The target was a phosphoribulokinase/uridine kinase domain-containing protein from Bacillales.

Target sequence: MELLRADIHREYVRREPDRPFLVAIDGLSGAGKTTMVEQLRGIATNEVVLHIDDFIVERHRRYATGQSEAMEYYALQWDVELLVETLFKPLREGQTNLMLPYYERDQDAVNMRTIEIAPNTLVLIEGIFLLRDEWRPYFDYIVYLDCPREVRYERVLNRDTYIGDLSERLAKYERRYWPGEAHYIKTINPQAQADQIVPSS

Starting minibinder sequence: QDDGGFDPEFLMMLIIIALRRQSNNSARIQQPEQQMQEVLASDDDPEEIRDRIMRILRQYERDQARERRRRRDDDDN

Modelled complex:
């Protein structure tokens, strides 16, 4: 942990001075990304944490689309190009006011909200599937949290009880989330893209 | 490796761990655990074994839901 924090700080100090420094905290569901983000706080005086799951689309765009549920999760859960235009390009260009498409679960709606990000900001983006080809070039530093599937699967099954009974959760993970994760690993190979691979258990 | 979510032994392991975390009384899961072990020992193909394990789990869940309703009805008297 100390070596990772020091490495990020060194690269942050060397950053382009007119735009924020963007760090990816990538990992599959249940890998411990929230804990990692908490451990990475305090590297810079001005920090912003963004959670990619705050930017999913309305349910009708990601369920019952006619595609496999794995591809609904991997390819359709986020408006990939909208996030390039509203988040990644503006950060690279040094824009200080970003209008982001926040998803509101209670309303099943996307509402645009403005956030301010100064050029001296260390931006931590945590989430799944961050290293897709459309987003990867925008990250200045990439951390991949490598957690064994046995640990991750146990965590998500115990965490997501709001979905339903255990059989309902297992069925949904097996047809949707775990095959979507397998697709990401096979096609992107995020370990090969990372500046640091951090083991988690 | 990552296709292992369909391995019947791995599936049973996940189910038993999750059921033990949900239950304060491990005796309640002994019957479904034994039934799943018997299915794993069969000569059926892995997909059929998985389906039978999931049917055992769903039956357990239905039985637990009926028991909880009966307890609430008794408490409301």

All structures and binding outcomes described here were computational predictions, and none was measured experimentally.

The first design examined the binder replacement L19E. Predicted binding to the target was greatly diminished. In the parent sequence, L19 of helix 1 rested against target L166, whereas the variant could not be placed reliably on the target. A carboxylate was probably poorly tolerated beside this nonpolar side chain, and the leucine was retained.

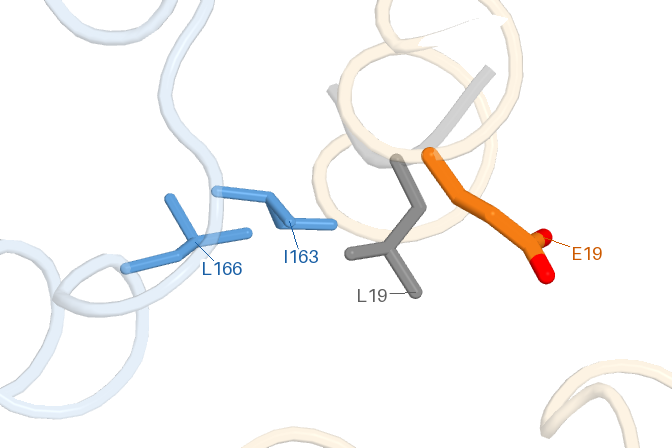
L19E near target I163 and L166, with the old side chain in gray, the new one in orange and target residues in blue. In every panel, a dashed line is a polar contact in that particular model; the text follows the consensus of the predictions, so the two can differ.

G5K left the binder with about the same predicted affinity. G5, in the N-terminal loop, only grazed target E174, and the lysine formed no persistent contact. The added positive charge apparently found no partner, and the replacement was not adopted.

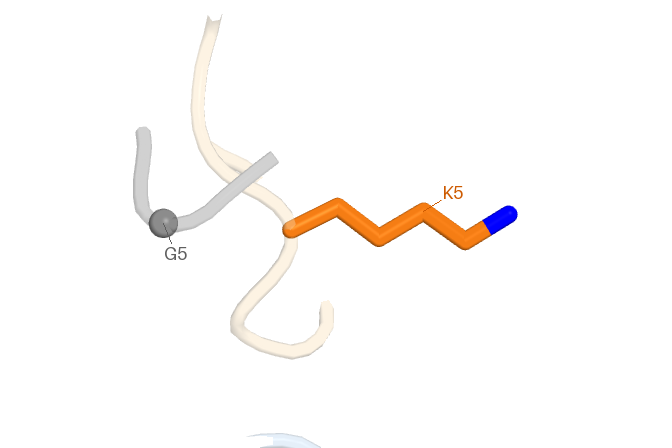
G5K, with the old binder superimposed on the new pose and no target residue near enough to draw.

For the L11R variant, binding was expected to be far weaker than that of the parent sequence. L11 of helix 1 had lain against target L170, and with arginine no dependable binding mode emerged. Burying a charged group against leucine is costly, which may explain the loss. L11 was kept.

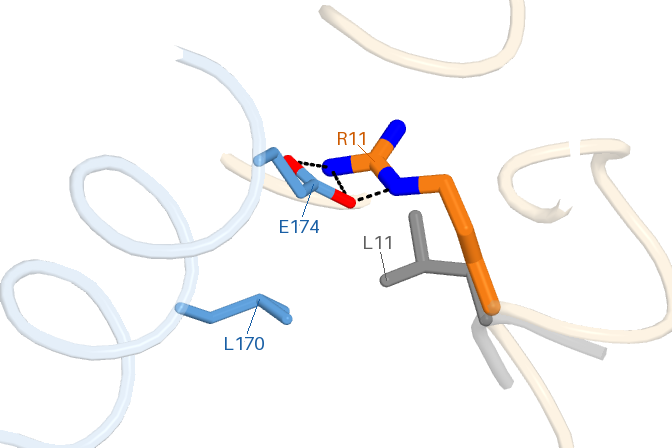
L11R, shown with target L170 and E174.

With F10L and E61D in place, predicted binding fell. In helix 1, F10 had contacted target R149, E150 and Y153, of which leucine kept only E150, although binder L14 gained contact with target E154. In helix 3, E61 had hydrogen-bonded to target S167 and to the backbone of L166 and S167. The shorter aspartate kept the bonds to S167 but lost that to L166, while remaining near the like charge of target D165. Either replacement could have been responsible, and neither was carried forward.

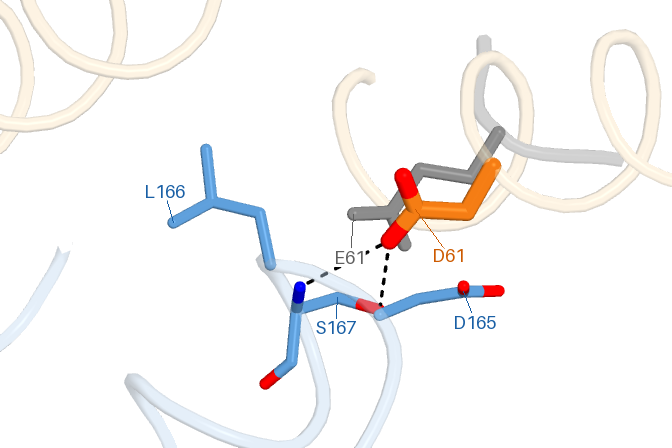
E61D, shown with target D165, L166 and S167.

The G4D variant, set against the parent sequence, was predicted to bind about equally well. Neither glycine nor aspartate at this loop position engaged the target consistently, so the new charge seemed to have little to act on. The parent sequence was unchanged.

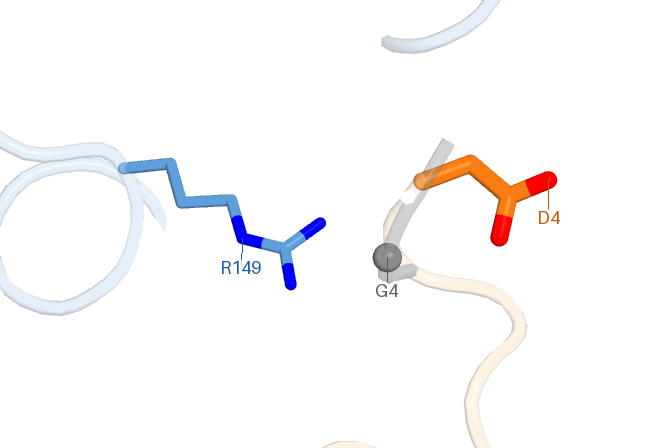
G4D, shown with target R149.

The next design examined Y60H. Modelled binding was essentially unaffected. Although this helix 3 position neighbored binder E61, neither aromatic side chain made lasting contact with the target, and the tyrosine was retained.

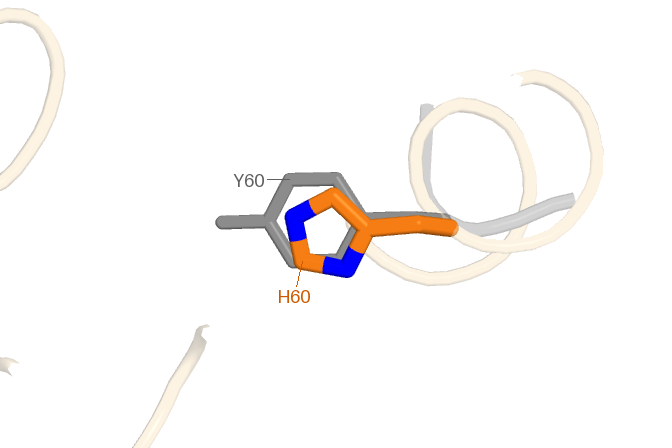
Y60H, with no target residue close enough to be shown.

D2T left the design an equally good binder in the prediction. D2, in the N-terminal loop, had brushed target R149 and Y153, and threonine had no stable partner. These marginal contacts evidently contributed little, and the replacement was not kept.

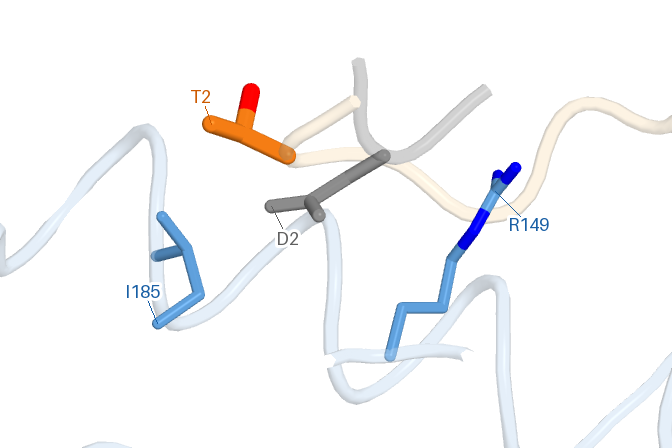
D2T, shown with target R149 and I185.

For the variant combining L14R and R50K, the expected binding was much weaker than that of the parent sequence. L14 of helix 1 had nestled against target Y153 and L157, while R50 of helix 3 had formed a salt bridge with target E174. The variant had no well-defined position on the target. Because lysine preserves the positive charge, arginine in the hydrophobic site was the likelier cause, but the effects were not separated. Both replacements were discarded.

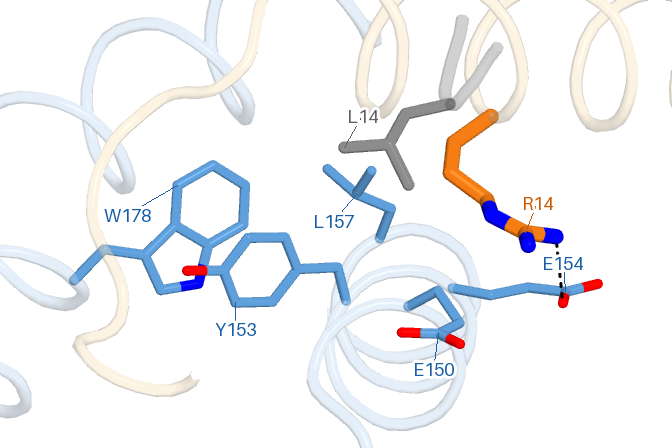
L14R, shown with target E150, Y153, E154, L157 and W178.

With Q22S and E61Y in place, computed binding fell sharply. Q22 of helix 1 had only skimmed target L166 and R169, whereas E61 had supplied the hydrogen bonds to target L166 and S167. The new complex was too uncertain for contacts to be assigned. A bulky tyrosine probably could not reproduce the bonding of the carboxylate, although a contribution from Q22S was not excluded. Neither was retained.

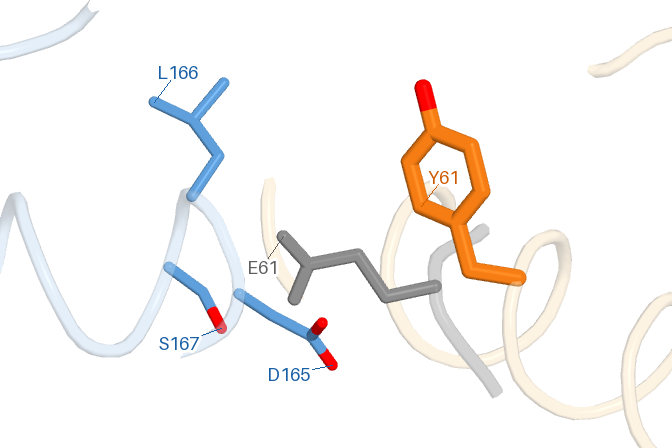
E61Y, with the variant superimposed on the earlier design's pose, beside target D165, L166 and S167.

The I15Y variant, compared with the parent sequence, was a far weaker predicted binder. I15 of helix 1 had sat against target L170, and no credible arrangement was obtained with tyrosine. The larger ring and its polar hydroxyl may not have fitted a space suited to an aliphatic side chain. I15 was kept.

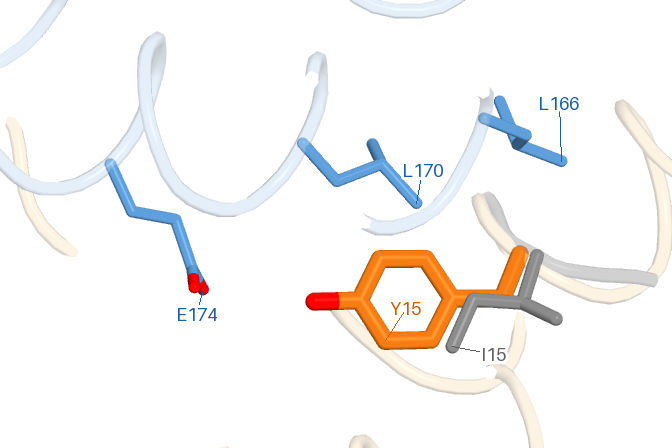
I15Y, shown with target L166, L170 and E174.

R58H was examined next. Predicted binding was diminished by it. Both arginine and histidine at this helix 3 position made only glancing contact with target S167, so the contacts did not explain the decline. The arginine was retained.

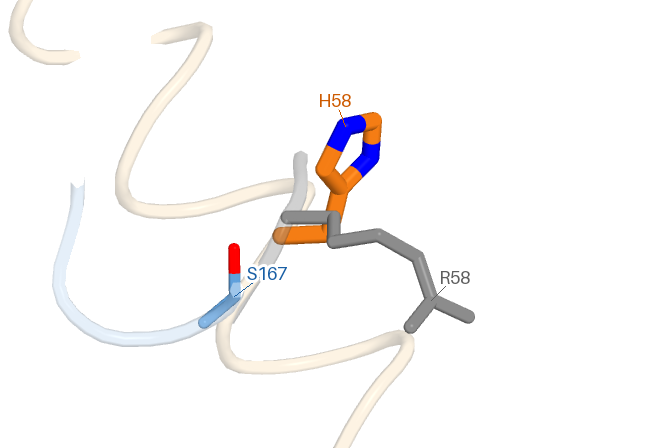
R58H, shown with target S167.

M13R and Q22E together left the design a stronger predicted binder. Both lay in helix 1. Position 13 remained at the fringe of target E150, but E22 formed a salt bridge with target R169, which glutamine had only lightly touched. Binder L14 also gained contact with target E154. The new charge pair was a plausible source of the gain, although this design did not isolate it. Both replacements entered the parent sequence.

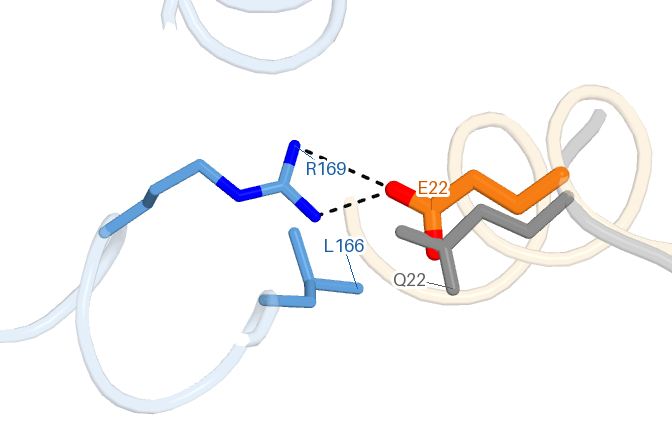
Q22E, shown with target L166 and R169.

For the variant carrying F10L alone, binding was expected to be on par with that of the new parent sequence. Here leucine preserved the contacts of phenylalanine with target R149, E150 and Y153, although binder F6 lost its contact with Y153. This tolerance pointed to E61D as the cause of the decline when the two were combined, with the caveat that the background had since changed. F10 was kept.

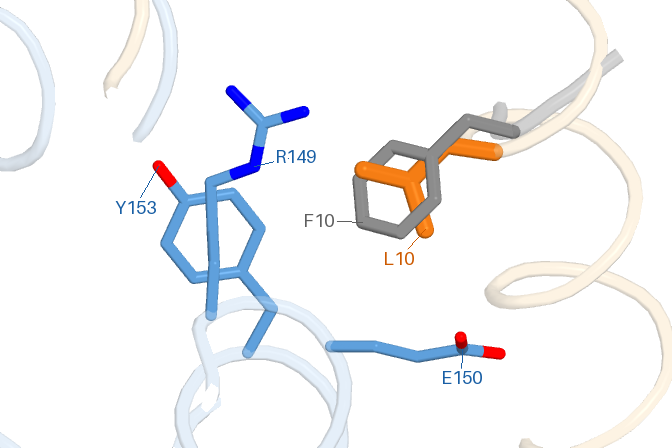
F10L, shown with target R149, E150 and Y153.

With D43G in place, modelled binding stayed level. This loop residue had no sustained contact with the target before or after, and removing its charge appeared to matter little. The replacement was not carried forward.

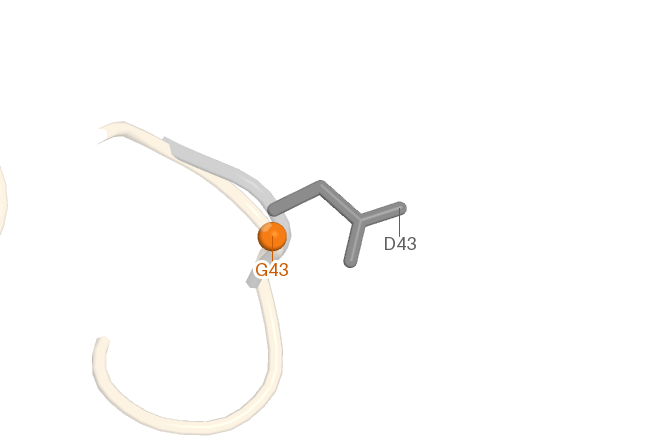
D43G, with no target residue within drawing range.

The R13A variant, set against the parent sequence, was computed to be an equivalent binder. Alanine gave up the faint contact of arginine with target E150 at no evident cost. The arginine therefore seemed dispensable, which supported Q22E as the main source of the earlier gain, although a benefit from removing methionine remained possible. R13 stayed in the parent sequence.

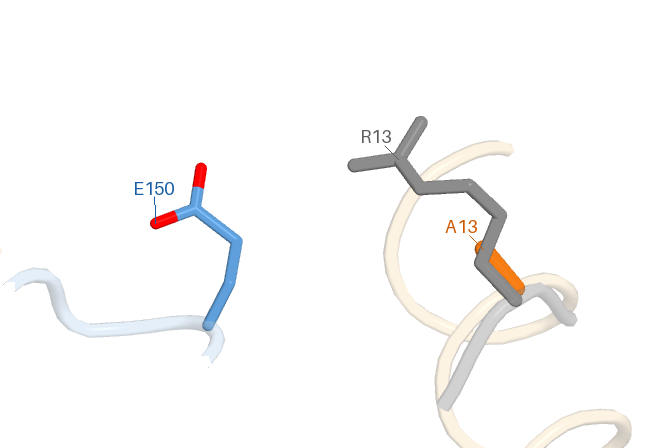
R13A, shown with target E150.

Another design examined F6P. Predicted binding to the target was enhanced. F6, in the N-terminal loop, had lain against target Y153, E174 and W178, and proline kept the aromatic partners while losing E174. The contacts alone thus did not account for the gain. Proline restricts the backbone and stacks well on aromatic rings, so it may have steadied the loop on this surface. F6P was added to the parent sequence.

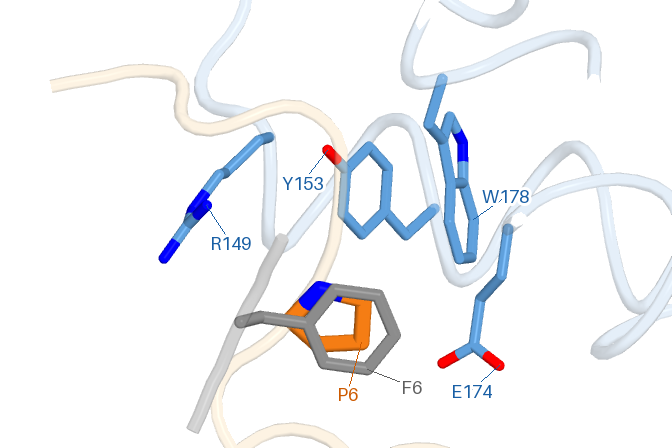
F6P, shown with target R149, Y153, E174 and W178.

A18V left the binder with a higher predicted affinity. A18 of helix 1 had contacted target L166, and valine reached target L157 as well, while binder P6 gained contact with target E174. The additional methyl groups probably filled spare room between the two target leucines without introducing polarity. The replacement was adopted.

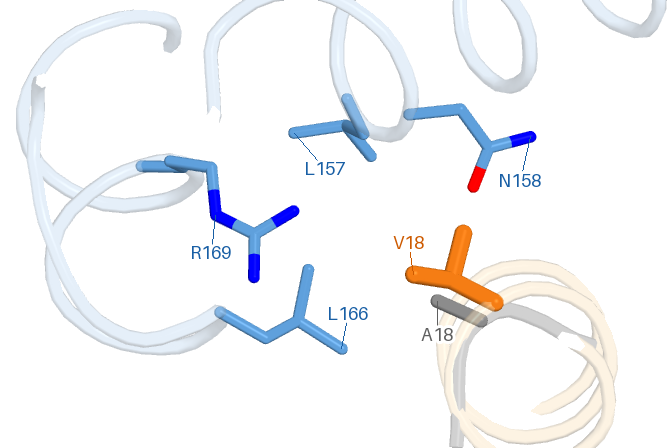
A18V, shown with target L157, N158, L166 and R169.

The best design overall carried F6P, M13R, A18V and Q22E. It was predicted to bind far better than the starting minibinder, and its interface was modelled with confidence.

Final sequence: QDDGGPDPEFLMRLIIIVLRRESNNSARIQQPEQQMQEVLASDDDPEEIRDRIMRILRQYERDQARERRRRRDDDDN

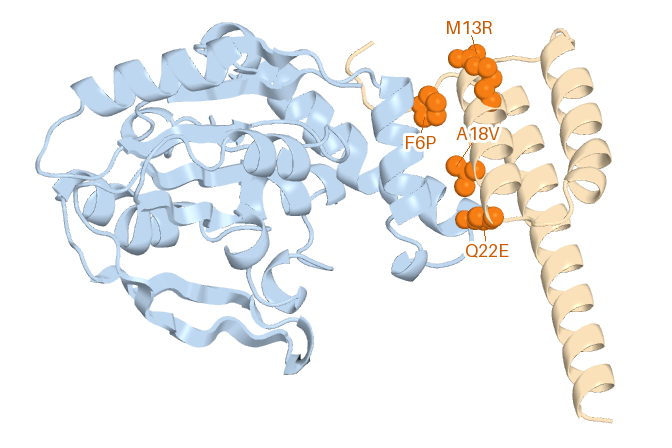
The whole final complex, with the target in pale blue, the binder in pale orange and side chains that differ from the start as orange spheres.

Overall, the predictions favored a nonpolar face on binder helix 1, formed by F10, L11, L14, I15, V18 and L19, covering target Y153, L157, L166 and L170. Binder M54 and L57, which were never varied, extended this face from helix 3. Valine was preferred to alanine at position 18, and position 10 accepted leucine as well as phenylalanine. In the preceding loop, proline was preferred at position 6, against target Y153 and W178.

Around this core, the predictions favored polar side chains with suitable charge and reach, most plausibly glutamate at position 22 for target R169 and glutamate at position 61 for the target backbone at L166 and S167. Binder R50 paired with target E174, although its importance was not tested alone. The predictions disfavored glutamate at position 19, arginine at position 11 and probably 14, tyrosine at position 15, and probably a shorter or aromatic side chain at position 61. Histidine at position 58 was also unfavorable, for no reason visible in the contacts. Replacements at binder positions 2, 4, 5, 43 and 60, like R13A, made little difference to predicted binding.